# Side-chain changes in a minibinder against a Parapedobacter DUF4398 protein

The target is a DUF4398 domain-containing protein from Parapedobacter, and the sequence used may represent a single domain. The binding site is mostly helical. It includes the aromatic residues Phe77, Phe78, Tyr82 and Tyr106, the aliphatic Val81 and Ile102, and charged residues such as Arg65, Arg73 and Asp74. Those numbers count along the target chain.

Target sequence: MKTFVLSTLISVAALGNSFASTPNDPSNDKNTVTTLKETAAFHQQNMVVLYNQYDLAEARIKASRGNHAELERDHKFFVGVYEQDIADGIRVEQSKKAIEEINARYAKLHAERDAYEAKAIAKLQKHLQVALKKEEKAYAKAKDALAETVTAAR

Starting binder: MKSLAEIKAEIKEALSKLDDESRQYYSEIIEDANKIFKDEEIKRRLFAKVLKYIKERVKEQEKEKEKEKS

A model of the two together, with the target as the first chain:
Amino acid sequence: MKTFVLSTLISVAALGNSFASTPNDPSNDKNTVTTLKETAAFHQQNMVVLYNQYDLAEARIKASRGNHAELERDHKFFVGVYEQDIADGIRVEQSKKAIEEINARYAKLHAERDAYEAKAIAKLQKHLQVALKKEEKAYAKAKDALAETVTAAR
Amino acid sequence: MKSLAEIKAEIKEALSKLDDESRQYYSEIIEDANKIFKDEEIKRRLFAKVLKYIKERVKEQEKEKEKEKS
């Protein structure tokens, strides 16, 4: 996703506001109301975008190399090597011991992956909350200004 | 009995014959095995089995190509 069209609307809105020097002009009030509505919608849309970006980033963390599915694939493959030896009657007790060690190793690897994901997601959530707070403040500012403009126009 | 180094060399050659998906699958297993297992005899046994499976997959791919041509 390369380009956001919403930045063009903000530029037009900013110019409209800079020429609102005649407080009682009804035409300026309608232009200001439209501008503030568009500013609020822009920040509301930005919050939607931030949530979508968070969802994608979370999915990328969970799907990244070393994930639980890859650990399970490897675990099954390595156990299978020794299970075949047991089925063939070759090094049976040695193979049973190796499977126990592999099972214990992979339980630890899964726990380490859980910890990695939790840490990465917590960092991602912190960044999301900072960005959301910024957009929420701008949204609230536009909504308050809109309410004041409407009240002043009666 | 082949050494670990000889088995690894054969694996590298056999991987070159696989399609991208199969090559990635076995390459990741090999990479993970090298990180997890330090005992050379255990690695030799594991990689000998990996080599066997890669060769079987190469044969399957050759059969699939012949079937598509006919």

The 70-residue minibinder meets this site mainly through its second and third helices. All complexes described here are models, and every binding outcome is predicted from them rather than measured. Each round alters the parent, meaning the best design up to that point, and all changes are in the binder.

## 1. Y25K+E28K

Adding Y25K+E28K should make predicted binding much weaker. In the parent, Tyr25 rests against target Arg73, while Glu28 forms a salt bridge with that arginine and touches target Arg65. The variant cannot be placed reliably on the target. Lysines would plausibly be repelled by these arginines, although their separate effects are unknown.

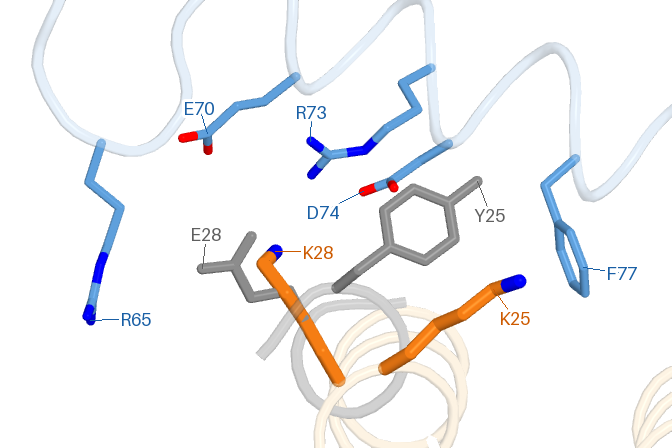
Y25K+E28K near target Arg65, Glu70 and Arg73, with old side chains in gray, new ones in orange and target residues in blue. Each close-up shows one of several predicted models, with close polar atoms joined by dashes; the description keeps to bonds found in a majority of the models.

## 2. Y25F+I36V

Computed for Y25F+I36V: much weaker binding to the target. Binder Tyr25, beside target Arg73, loses its hydroxyl. Binder Ile36, which lies against target Arg105, Tyr106 and Leu109, loses a methyl group. Both changes are conservative, yet no dependable complex emerges, and this round cannot apportion the loss.

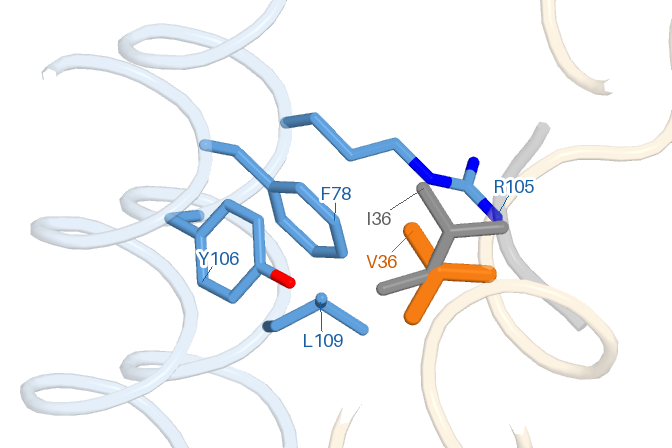
I36V beside target Arg105, Tyr106 and Leu109.

## 3. I29L

With I29L in place, predicted binding is weaker than for the parent. Ile29, on the binder's second helix, sits against target Phe77 and Phe78; with leucine, the binder's placement becomes uncertain. The side chains match in size but branch differently, suggesting that shape matters against these rings.

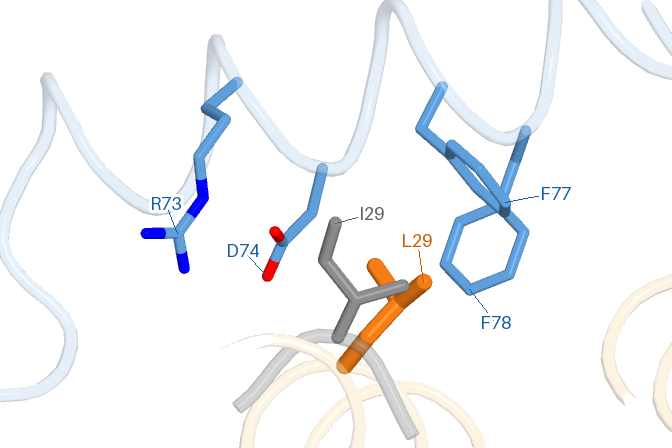
I29L with target Phe77 and Phe78.

## 4. D32K+V50L

Per the model, D32K+V50L probably lowers affinity sharply. Binder Asp32 forms salt bridges with target Arg65 and Arg73, and binder Val50 touches target Phe77. No trustworthy arrangement is found for the variant. Charge reversal beside the arginines is a likely cause, but the leucine's contribution is not isolated.

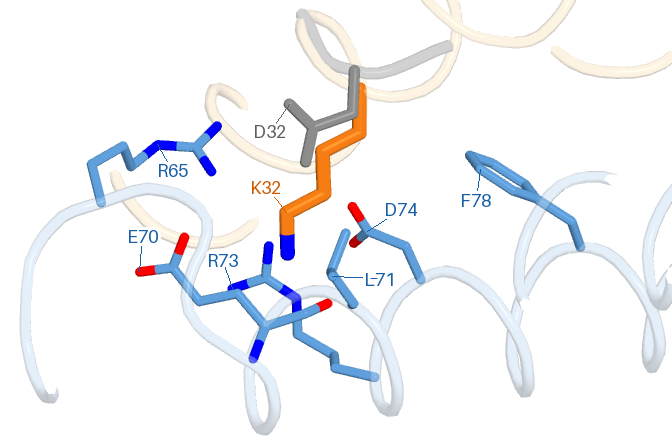
D32K near target Arg65, Arg73 and Asp74, with the variant overlaid on the parent's pose.

## 5. E31K+D32A

With E31K+D32A, the binder is predicted to grip the target less well. The parent's Glu31 pairs with target Arg65, and its Asp32 with both Arg65 and Arg73. Neither lysine nor alanine can supply the negative charge these salt bridges need, which may explain why the variant has no well-defined position.

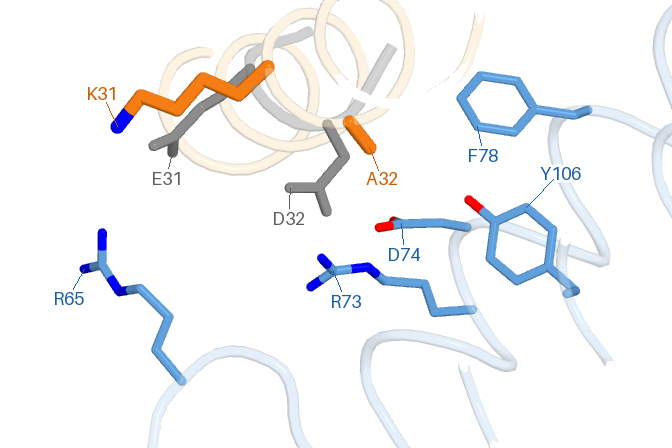
E31K+D32A near target Arg65, Arg73 and Asp74.

## 6. E28R

In the event of E28R, modeled affinity will probably decrease. The binder gives up the glutamate that bridges to target Arg73, and the complex is no longer predicted with confidence. Target Glu70 is close enough to be a potential partner for arginine, but the neighboring Arg65 and Arg73 appear to matter more.

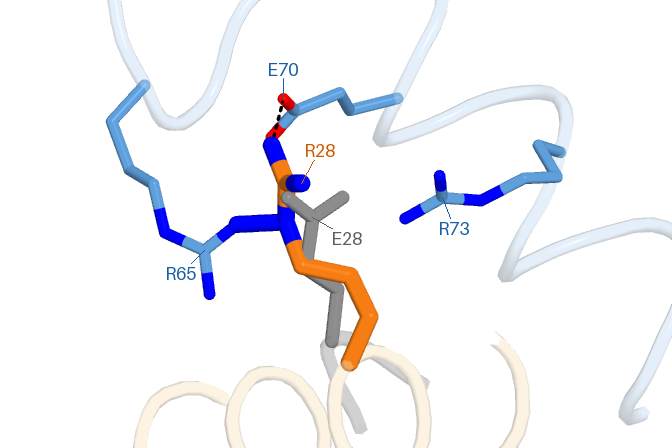
E28R among target Arg65, Glu70 and Arg73.

## 7. Y25F

Adding Y25F alone should make predicted binding weaker. Phenylalanine retains the ring that meets target Arg73 in the parent, but the variant does not dock convincingly. The hydroxyl therefore seems useful, although the parent shows no hydrogen bond from it to the target that would explain why.

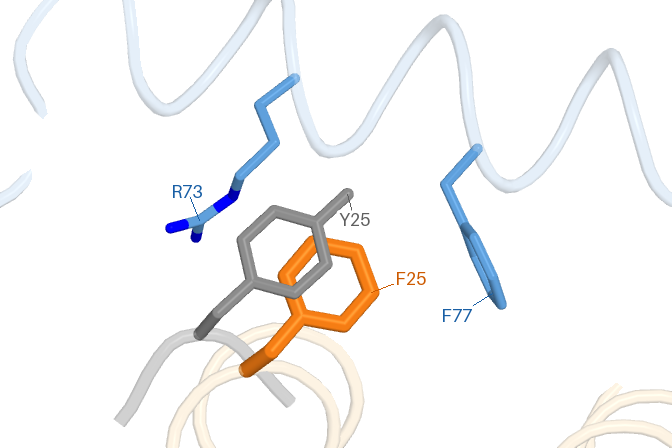
Y25F beside target Arg73 and Phe77.

## 8. N34E+L46M

Computed for N34E+L46M: much tighter binding to the target. Binder position 34 makes no persistent target contact as either asparagine or glutamate. On the third helix, Leu46 touches target Val81, whereas Met46 also reaches Tyr82. Binder Ile36 loses contact with target Leu109, and binder Arg45 loses its salt bridge to target Asp85.

The longer, flexible methionine may fit this hydrophobic surface better, but an indirect effect of Glu34 cannot be excluded. Both changes are carried into the new parent.

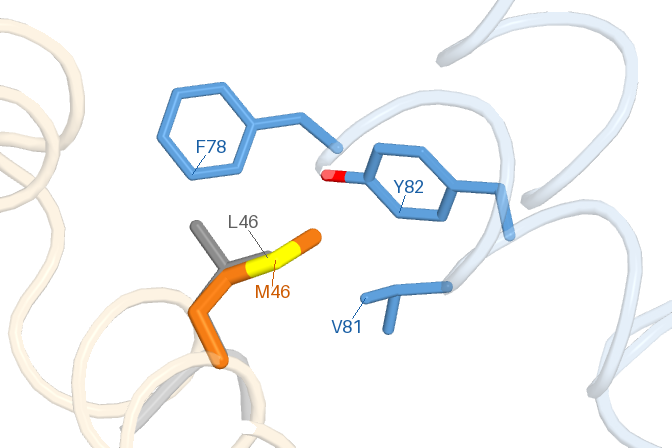
L46M against target Phe78, Val81 and Tyr82.

## 9. M46H

With M46H in place, modeled binding is weaker than for the parent. Histidine keeps the contacts with target Val81 and Tyr82 and adds a hydrogen bond to Asp85, but the binder sits differently. A rigid, polar ring may suit this surface less well than methionine, despite the new bond.

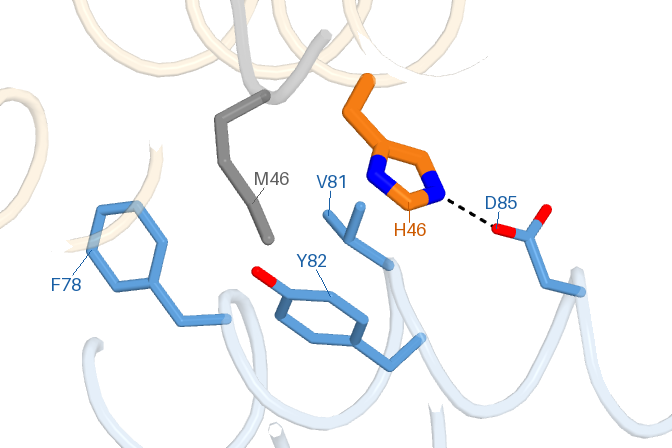
M46H with target Val81, Tyr82 and Asp85.

## 10. V50I

Per the model, V50I probably boosts affinity for the target. Both valine and isoleucine, on the binder's third helix, contact target Phe77. Isoleucine keeps the branching near the backbone and adds a methyl group, which may fill the space against the ring more completely. The parent now carries N34E+L46M+V50I.

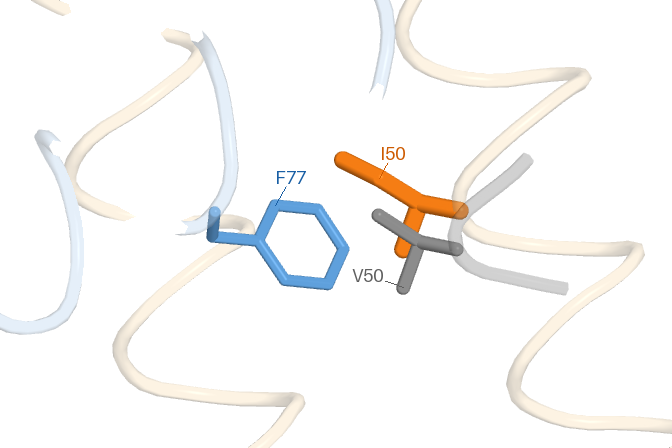
V50I against target Phe77.

## 11. E28Y

With E28Y, the binder is expected to grip the target far less well. Tyrosine makes no lasting target contact, so the salt bridge to Arg73 disappears, and the binder shifts. Binder Ile29 now meets target Asp74, while binder Phe37 and Met46 leave target Ile102 and Tyr82, respectively. Glu28 thus appears to help position the wider interface.

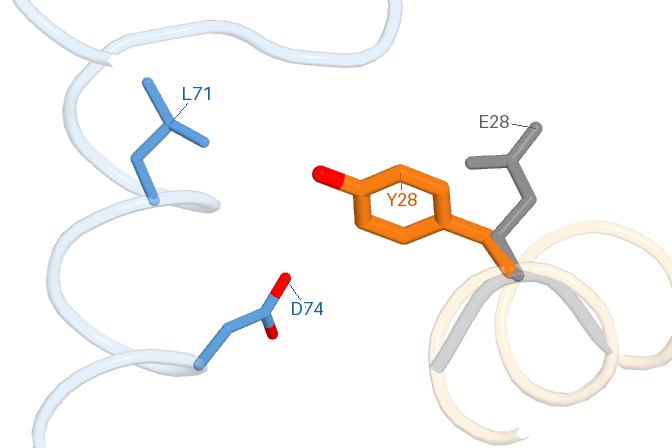
E28Y with target Leu71 and Asp74, the parent binder overlaid on the new pose.

## 12. Y26K+I36V

In the event of Y26K+I36V, predicted affinity will probably fall steeply. Binder Tyr26 lies against target Phe77, which lysine only grazes. Val36 still reaches target Tyr106 but, unlike isoleucine, misses Arg105. Both changes reduce packing, and either could account for much of the loss.

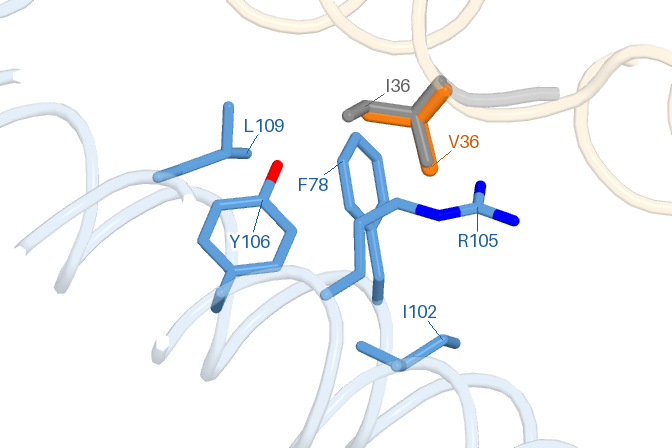
I36V near target Ile102, Arg105 and Tyr106.

## 13. I42V

Adding I42V should make modeled binding weaker. Ile42, on the binder's third helix, only brushes target Tyr82, whereas valine contacts both Val81 and Tyr82. Elsewhere, binder Ile36 separates from target Tyr106. The smaller side chain may gain local contact at the expense of the fit elsewhere, but the contacts do not establish this.

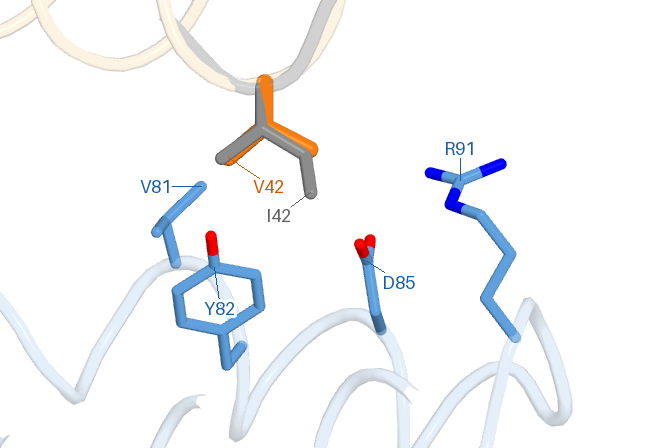
I42V near target Val81 and Tyr82, the parent binder overlaid on the new pose.

## 14. I29S

Computed for I29S: much weaker binding to the target. Small, polar serine replaces the isoleucine against target Phe77 and Phe78, and the model finds no credible placement. Taken with round 3, this suggests that binder position 29 needs both hydrophobic bulk and the particular shape of isoleucine.

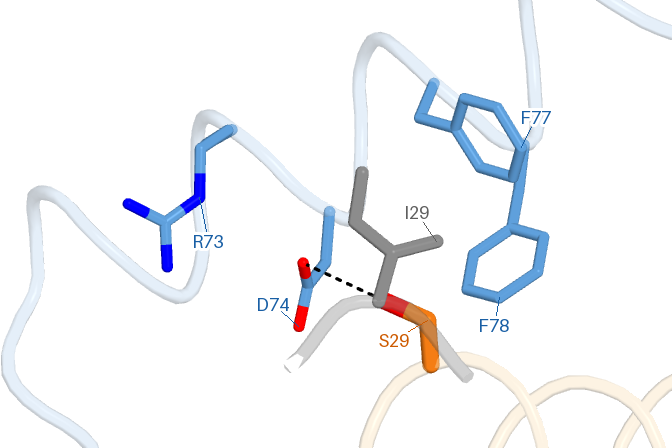
I29S facing target Phe77 and Phe78.

## 15. D32E

With D32E in place, predicted binding is far weaker than for the parent. Glutamate keeps the charge but leaves target Arg65 and Arg73, instead touching Phe78 and pairing with Arg105. The binder moves: its Tyr25 gains hydrogen bonds to target Arg73 and Asp74, while its Tyr26 and Glu28 lose their packing against target Phe77 and Arg65, respectively. The extra methylene seems incompatible with the original salt-bridge geometry.

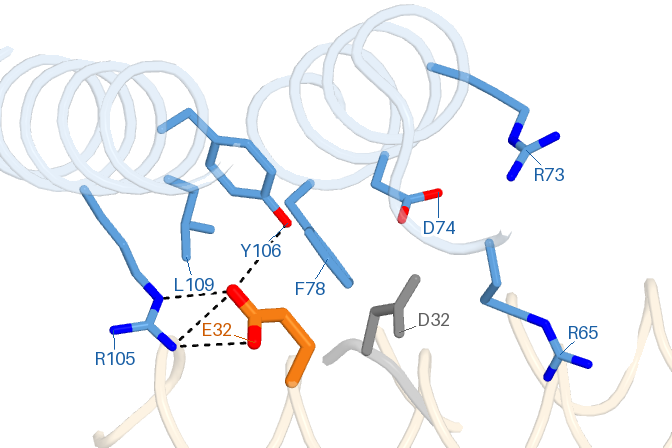
D32E with target Arg65, Arg73, Phe78 and Arg105.

## 16. E28D

Per the model, E28D probably lowers affinity substantially. Aspartate holds no stable contact with the target, so the salt bridge to Arg73 and the contact with Arg65 are lost, and the binder is displaced. The shorter acid may simply fail to reach, implying that position 28 needs length as well as charge.

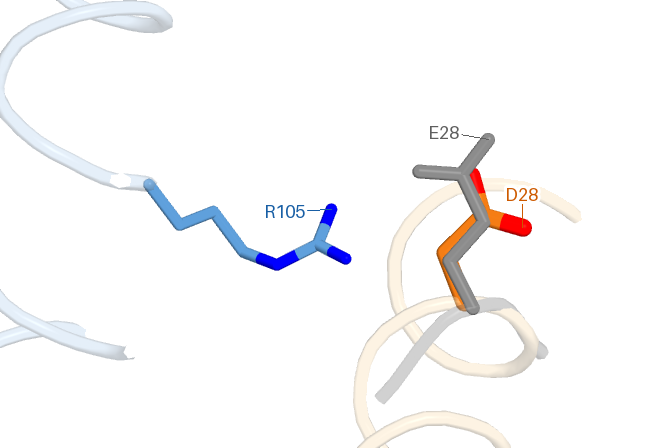
E28D and target Arg105, the parent binder overlaid on the new pose.

## 17. Y25F+D32E

With Y25F+D32E, the binder is predicted to grip the target much less well. Phe25 still rests on target Arg73, but Glu32 touches Phe78 and forms no salt bridge. Binder Glu31 also loses target Arg65, although binder Arg45 regains target Asp85. Each change has been unfavorable alone, and combining them brings no rescue.

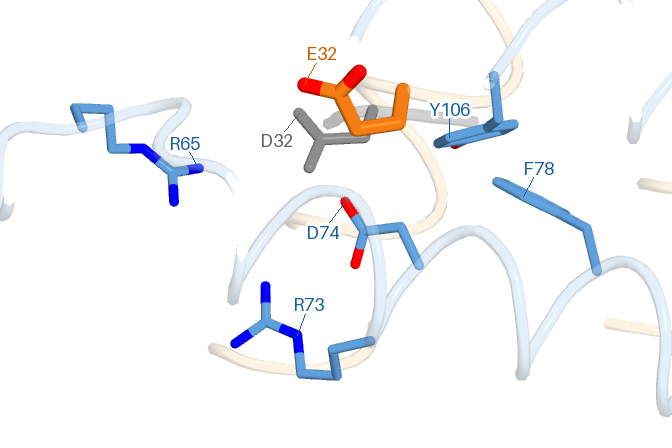
D32E near target Arg65, Arg73 and Phe78.

## 18. E31F+M46F

In the event of E31F+M46F, computed affinity will probably drop markedly. Phe31 forfeits the salt bridge to target Arg65 and finds no consistent partner. The parent's Met46 spans target Phe78, Val81 and Tyr82, whereas Phe46 meets Phe77 and Phe78. The binder shifts, and its Tyr26 leaves target Phe77. The lost charge, the bulkier ring at position 46 or both could be responsible.

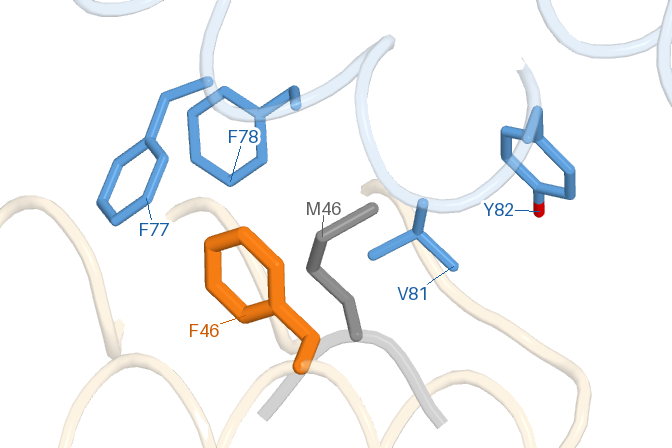
M46F with target Phe77, Phe78, Val81 and Tyr82.

## 19. D32K

Adding D32K should make predicted binding much weaker. Lysine removes the carboxylate that bridges target Arg65 and Arg73, and the binder cannot be positioned with confidence. Although target Glu70 and Asp74 lie nearby, they apparently do not compensate. Charge reversal alone could therefore explain round 4, leaving the effect of V50L unresolved.

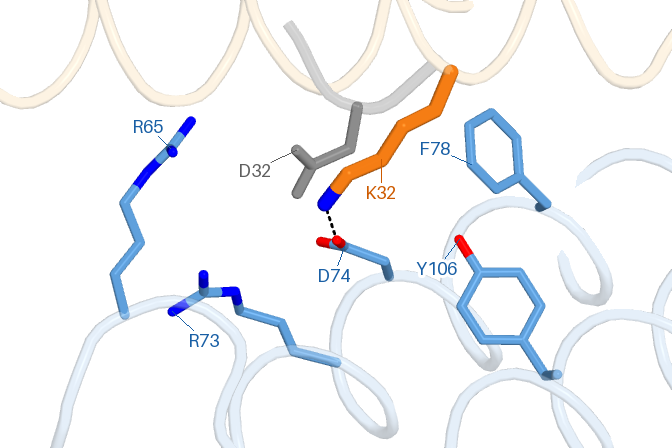
D32K near target Arg65, Arg73 and Asp74.

## The best design and what the target favors

The best design is the round 10 variant, N34E+L46M+V50I. It is predicted to bind far more tightly than the starting binder, with a confidently modeled interface.

Final binder: MKSLAEIKAEIKEALSKLDDESRQYYSEIIEDAEKIFKDEEIKRRMFAKILKYIKERVKEQEKEKEKEKS

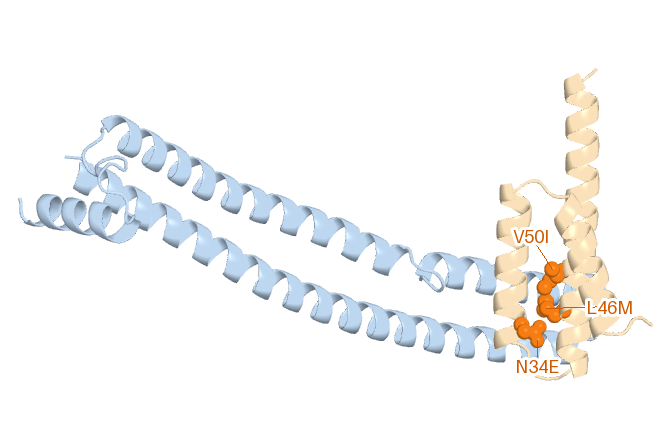
The final complex, with the target in pale blue, the binder in pale orange and the side chains changed by N34E+L46M+V50I as orange spheres.

The predictions favor acids of specific lengths facing target Arg65 and Arg73: glutamate at binder position 28 and aspartate at 32. Glu31 also pairs with Arg65, though it is never changed alone. Tyrosine is preferred to phenylalanine at binder position 25, beside target Arg73.

Against target Phe77, Phe78, Val81 and Tyr82, the models favor closely fitted hydrophobic side chains: isoleucine at binder positions 29 and 50, and methionine at 46, whose gain is seen only together with Glu34. Isoleucine also outperforms valine at 42. Binder Tyr26 and Ile36 contribute packing and are reasonable to retain, although both are altered only in combinations. Binder Ala33, Phe37, Arg45, Lys49 and Tyr53 complete the interface but are untested.

The predictions argue against positive charges opposite the target's arginines, swapping one acid for the other at binder positions 28 and 32, and leucine or serine at 29. They also disfavor histidine at 46, where a new hydrogen bond does not make up for the altered fit.